# Swapping residues in a minibinder against an acyl-CoA thioesterase

The target is an acyl-CoA thioesterase from Rhodospirillales.

Target sequence: MGLLEWSRLKLRVLPTDLDINFHMNNGRYLTLIDLCRMDMFLRTGLLRLMLKYRWAPAISSLTMEFRKPLKLFQRYTLRSRIVRWDRRLVFSEHEFVVGTRVIARGTSNTCLVGRNGIVVPPAQIVKLLGWRAEAPGQSTK

Starting minibinder: DDELRPFLRHFLRGFSPREADALFADPAIRNAKVGESYTLPESETFAGGYFDAVATKYRDDDDEPVYRITLSLSEKALRLLERLRQ

Folding the sequences together gives this model.
């Protein structure tokens, strides 16, 4: 799977996901994004590097935008992709999709922290994984 | 440094599901109206005081309500993180 490709989880709202209003709890969206991030890290090969070198993926920023609630048993797709990186951060986007509509959207910025608390530059990851695409939004010329 | 270790332990722990649920249970966020923006106080801090949370409601170009929540490192956390890079 290419780094900039969508990683998808097809899911259904379960009773344990609900708040008292019978909609998916807004905090649950964050935990689901973490799950999808780990799946994305696995499919891109980044999770293997994190385990090998003991890098921890810490969130430095997270934004969520909610448009429509998810209701009990509603089927949805949670999709995530890495969209760019800079000297310190990996930038990802996340979408909760029902049919063709994005009903909730998030972004997350991940800082990789290695031994002794040293921040791991994403360029090191690109080199180790042989990522084929250049970072989007970075002027390569 | 005595400040760096507690920060690193908390930063690497990440968000618990309970912290996330508590943030969205806050009445100011649940009851926010279109055009309103709320910043949660640092003293009741999400994630040990290392994160700030800002909630905003607005209407998009299709006149549909959008609730936006942004979590970002606090000034304290940013200073500590800068020290890790030397």
């Amino acid at each position: 799977m290419g780094l900039l490709e969508w990683s998808r989880l097809k899911l259904r709202v379960l009773p344990t996901d609900l708040d008292i209003n019978f909609h998916m709890n807004n905090g649950r969206y964050l935990t689901l994004i973490d799950l999808c991030r780990m799946d994305m890290f696995l499919r891109t090969g980044l999770l293997r590097l994190m385990l090998k070198y003991r890098w921890a993926p810490a969130i430095s920023s997270l934004t969520m935008e909610f448009r429509k609630p998810l209701k009990l048993f509603q089927r949805y797709t949670l999709r995530s992709r890495i969209v760019r990186w800079d000297r310190r951060l990996v930038f990802s986007e996340h979408e909760f999709v029902v049919g063709t509509r994005v009903i909730a959207r998030g972004t997350s910025n991940t800082c990789l922290v290695g031994r002794n608390g040293i921040v791991v530059p994403p360029a090191q990851i690109v080199k180790l994984l042989g990522w084929r695409a250049e970072a989007p939004g970075q002027s390569t010329k | 440094d005595d400040e760096l270790r507690p920060f690193l332990r908390h930063f690497l722990r990440g968000f618990s599901p309970r912290e996330a649920d508590a943030l969205f249970a806050d009445p100011a966020i649940r009851n926010a109206k279109v055009g309103e923006s709320y910043t949660l106080p640092e003293s009741e801090t999400f994630a040990g005081g290392y994160f700030d949370a800002v909630a905003t409601k607005y209407r998009d170009d299709d006149d549909e309500p959008v609730y936006r929540i942004t979590l970002s490192l606090s000034e304290k956390a940013l200073r500590l993180l800068e020290r890790l890079r030397q």

Every structure and binding effect here is a computed prediction, and none has been measured.

## 1. What does L71I do in the binder's third strand?

Predicted affinity rises, and this mutant becomes the parent, the design on which further swaps are made. Isoleucine keeps the backbone hydrogen bond with target L62, but loses leucine's packing on L62 and a hydrogen bond to S61. The contacts do not explain the gain, though isoleucine's general preference for strands may contribute.

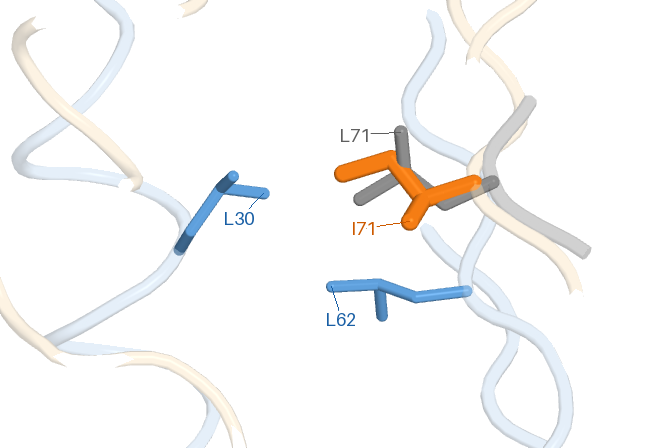
L71I beside target L30 and L62, with the old side chain gray, the new one orange and target residues blue. These views use one predicted model apiece and draw its polar contacts as dashes; only those that persist from model to model count as bonds in the text.

## 2. What happens when F11A is paired with L84F?

The pair is expected to hurt, so the parent stays. In the binder's first helix, F11 rests against target A58, C111 and V113. Alanine keeps only A58, while adding a backbone bond with I59. In the binder's tail, L84 grazes target G117 and I118, and phenylalanine finds no steady contact. Lost hydrophobic packing is a plausible cause, but the swaps cannot be judged separately.

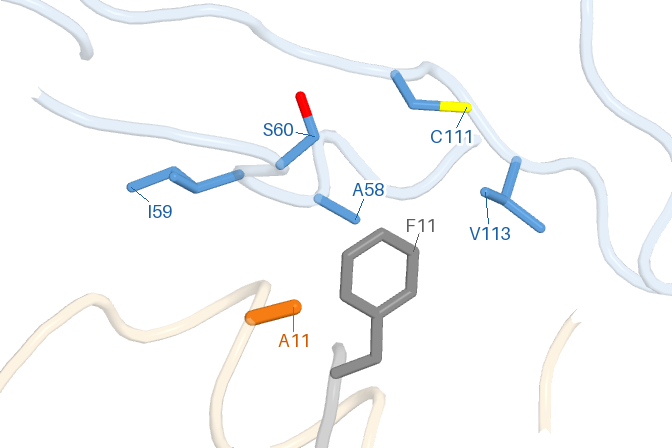
F11A with target A58, I59, C111 and V113.

## 3. How does F24Y fare in the second helix?

Predicted affinity falls, and the swap is dropped. Binder F24 lies against target N26, G27, L30 and F66, whereas tyrosine reaches only N26 and F66. The added hydroxyl gains no hydrogen bond to the target, suggesting that this partly hydrophobic patch prefers a plain ring.

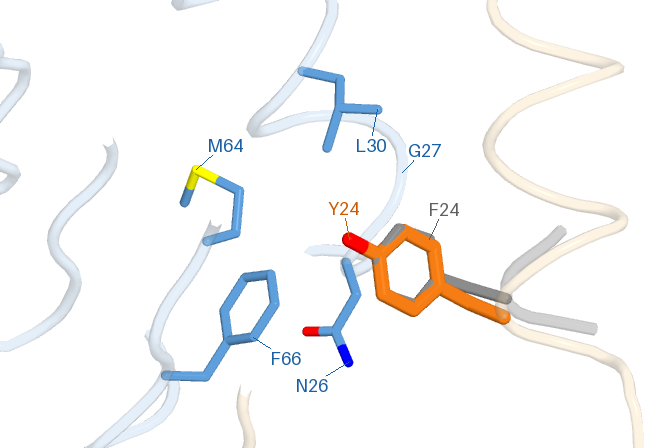
F24Y with target N26, G27, L30 and F66.

## 4. What about F24Q together with L84Q?

Predicted affinity is far lower, and neither swap is kept. Glutamine at binder position 24 touches only target N26, giving up G27, L30 and F66. In the tail, Q84 settles against target G117. A preference for a nonpolar ring at 24 would fit both this mutant and F24Y, although L84Q may share the blame.

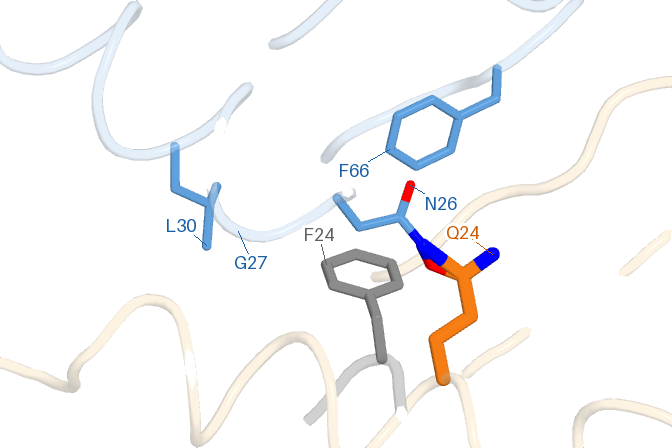
F24Q with target N26, G27, L30 and F66.

## 5. What is the effect of D60N in the second strand?

This swap is expected to hurt and is set aside. Binder D60 forms a salt bridge with target R67, while asparagine, similar in shape but neutral, holds no steady contact. Elsewhere, binder F24 loses target L30, and binder R85 approaches the like-charged target R87. The missing negative charge is the simplest explanation.

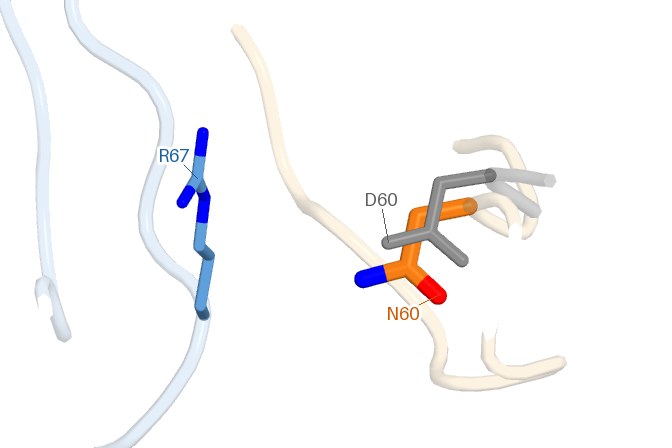
D60N with target R67.

## 6. Where does F11L leave the design?

Predicted affinity is lower, so phenylalanine stays. Leucine touches target A58 but misses C111 and V113. New contacts from binder F15 to target L62 and from binder D21 to the target's G27 backbone evidently do not compensate. Position 11 seems to need size as well as hydrophobicity.

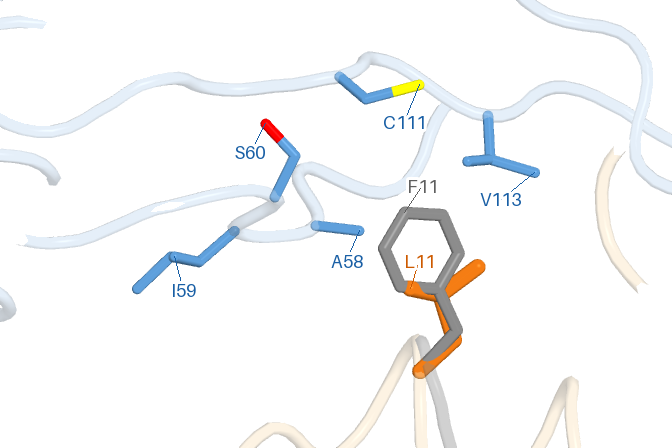
F11L with target A58, C111 and V113.

## 7. How does the third strand respond to R68I?

Predicted affinity falls, and arginine is retained. Binder R68 lies across target T63 and E65 and forms a salt bridge with E65. Isoleucine still touches E65 but loses both T63 and the charge pairing. This polar face of the target strand probably favors a long, positive side chain.

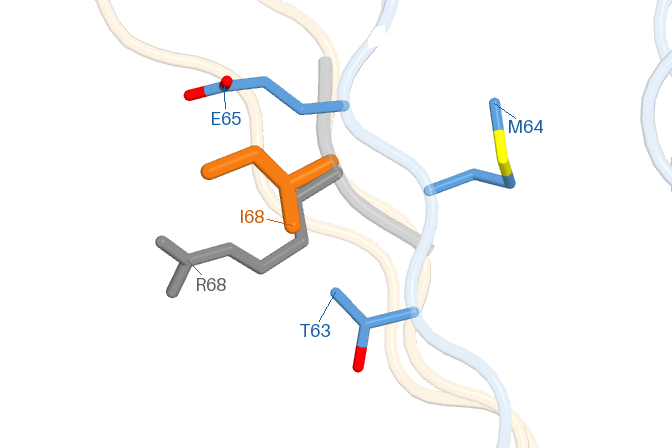
R68I with target T63 and E65.

## 8. What comes of L73N, farther along that strand?

It is expected to hurt, leaving the parent in place. Like leucine, asparagine bonds backbone to backbone with target S60 and rests against it, and it even adds another hydrogen bond to S60. The contacts do not account for the loss. Perhaps the new bond fails to repay the cost of taking an amide out of water.

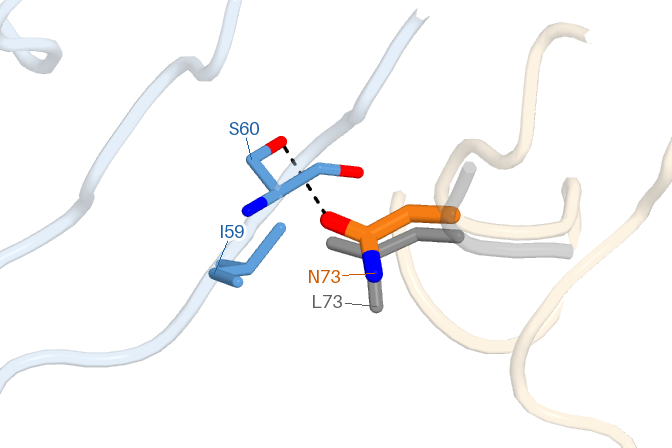
L73N with target I59 and S60.

## 9. What does R85P do in the binder's tail?

Predicted affinity is higher, making this mutant the new parent. Arginine only brushes target V119. Proline nestles against G117 and I118 and forms a backbone hydrogen bond with V119, while binder Q86 gains contacts with target R87 and P121. Proline may steady the tail in a useful shape, and it also removes a positive charge near target R87 and R88.

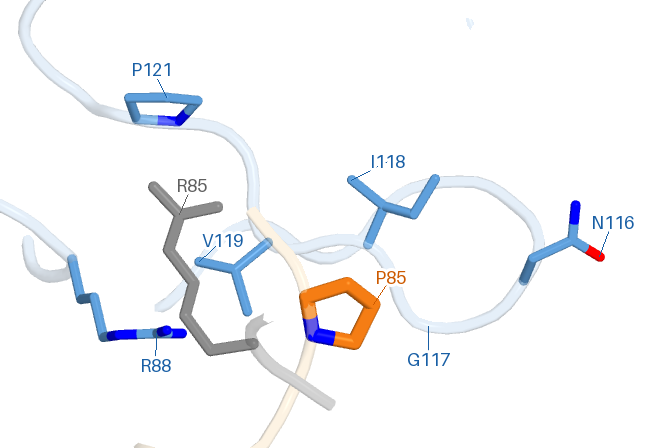
R85P with target R88, G117, I118, V119 and P121.

## 10. And Q86N, at the very end of the chain?

Predicted affinity is about the same, so Q86 stays. Glutamine hydrogen-bonds to target R87 and touches V119 and P121. The shorter asparagine trades these for a hydrogen bond to the V119 backbone. The chain end appears able to settle in more than one way.

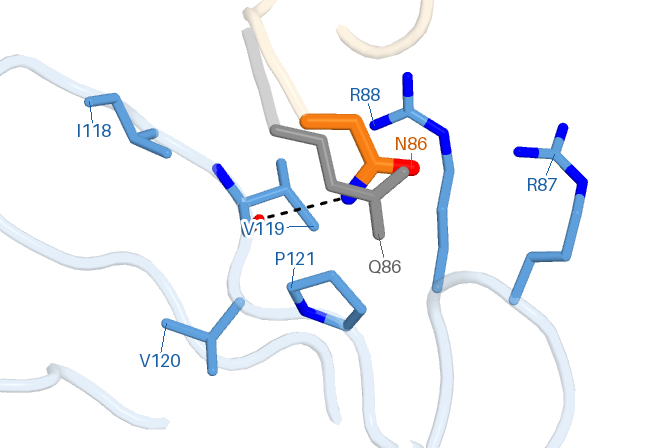
Q86N with target R87, V119 and P121.

## 11. How do F11W and Y67L fare together?

Predicted affinity holds level, and the pair is not adopted. In this parent, binder F11 contacts target A58, S60 and C111. Tryptophan covers A58, C111 and V113 and hydrogen-bonds to the I59 backbone. In the third strand, L67 keeps tyrosine's backbone bond and packing with target F66, while binder L84 loses a hydrogen bond to target R88. A large aromatic at 11 seems acceptable, though the swaps could offset each other.

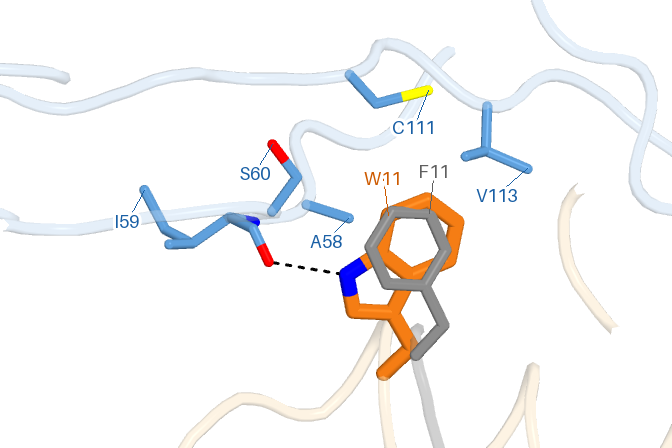
F11W with target A58, I59, S60, C111 and V113.

## 12. How do A20F and Y67L fare together?

Predicted affinity rises, and both swaps enter the parent. In the binder's second helix, A20 touches only target L30, whereas phenylalanine reaches N26, L30, M64 and F66. Binder P17 gains target G27, L30 and T31, and binder F24 loses G27. L67 keeps its backbone bond with target F66 but no longer rests against it. Fuller coverage of this hydrophobic patch may explain the gain, but neither swap is tested alone.

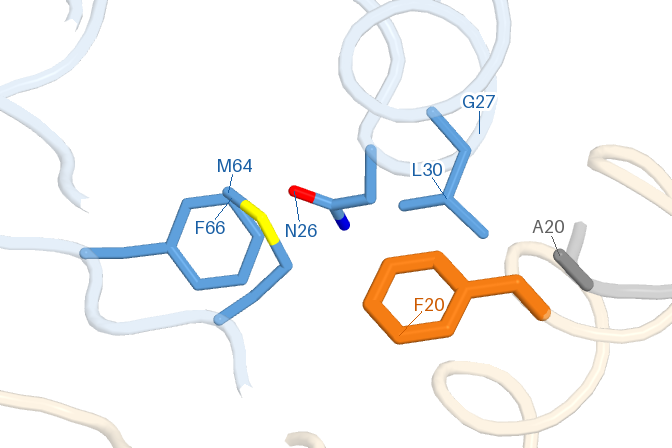
A20F with target N26, L30, M64 and F66.

## 13. What does I69V do in the middle of the third strand?

Predicted affinity scarcely moves, and isoleucine stays. Both residues make the same backbone hydrogen bond with target M64. Both also suit strands, so the lost methyl group probably matters little.

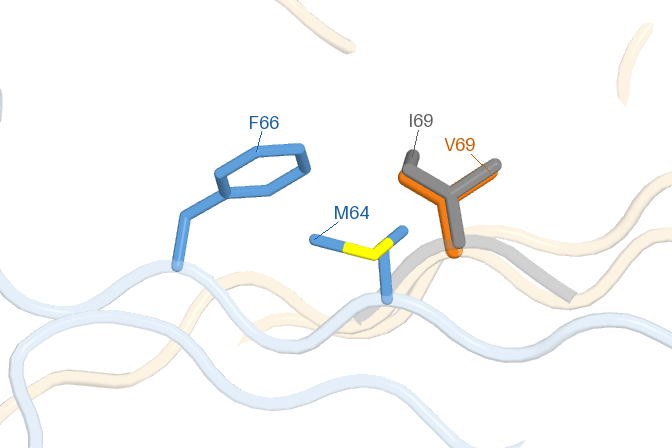
I69V with target M64 and F66.

## 14. What follows from combining L67S and Q86R?

No clear change in affinity is predicted, and the parent stands. Serine preserves the backbone bond with target F66. Arginine loses glutamine's hydrogen bonds and packing and puts a positive charge near target R87 and R88. Binder P17 and E64 also lose contacts, while binder F11 gains target V113. The contacts look poorer overall and do not explain the level outcome.

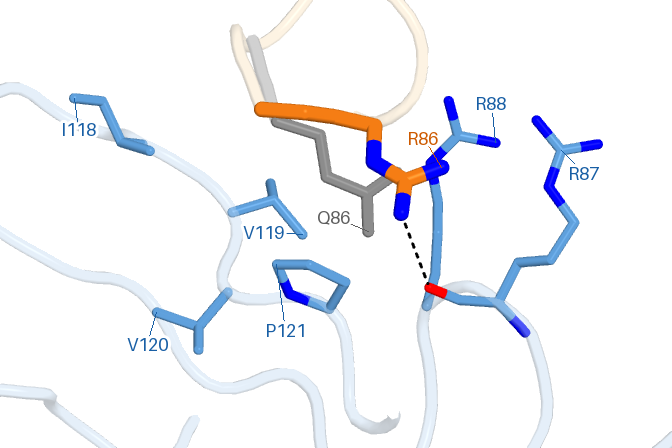
Q86R with target R87, R88, V119 and P121.

## 15. How does F51L play out in the second strand?

Predicted affinity is essentially unchanged, so the swap is not kept. Binder F51 touches target S60, while leucine has no steady contact, and binder E64 picks up target R67. A ring resting on a small polar residue presumably contributes little.

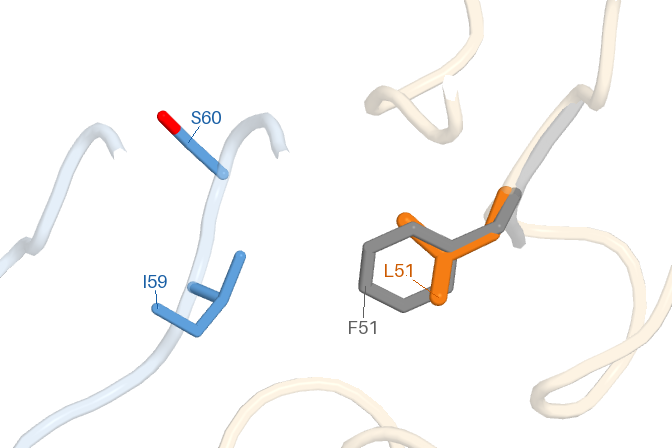
F51L with target I59 and S60.

## 16. What happens with E64S and L67Q?

Predicted affinity again stays about level, and the parent is retained. At the start of the third strand, binder E64 forms salt bridges with target K68 and R101, whereas serine just skims K68. Q67 keeps the backbone bond with target F66. These salt bridges appear dispensable, unless L67Q masks their loss.

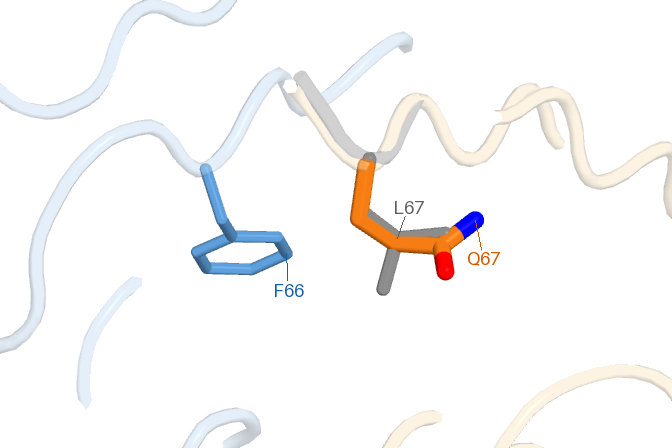
L67Q with target F66.

## Which design comes out best?

Mutant 12 does, carrying A20F, Y67L, L71I and R85P. Its predicted affinity is far higher than the starting design's, and its interface is modelled with confidence.

Final minibinder: DDELRPFLRHFLRGFSPREFDALFADPAIRNAKVGESYTLPESETFAGGYFDAVATKYRDDDDEPVLRITISLSEKALRLLERLPQ

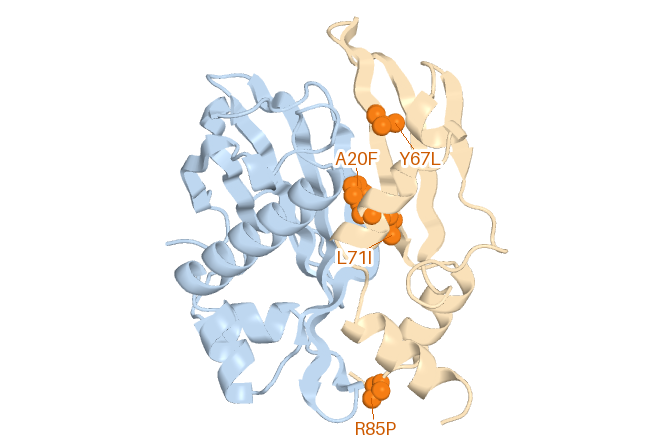
The final complex, with the target pale blue, the binder pale orange and side chains that differ from the start as orange spheres.

## What does this target want from a binder?

The predictions favor a binder strand paired with the target's S60 to F66 strand, through the backbones of binder positions 67, 69, 71 and 73. Side chains at 67 and 69 seem flexible, but isoleucine is favored over leucine at 71, and leucine over asparagine at 73. Alongside this pairing, binder D60 and R68 supply opposite charges to target R67 and E65, and neutral replacements lower predicted affinity.

Aromatic side chains are favored on both hydrophobic patches. Binder position 11 needs a large ring near target A58 and C111, and the best design places phenylalanines at 20 and 24 over the patch around target N26, L30, M64 and F66. In the tail, proline at 85 suits target G117 to V119. Binder positions 51, 64 and 86 look more forgiving.

The predictions argue against shrinking F11, adding polar groups at 24 or 73, and removing the charge at 60 or 68.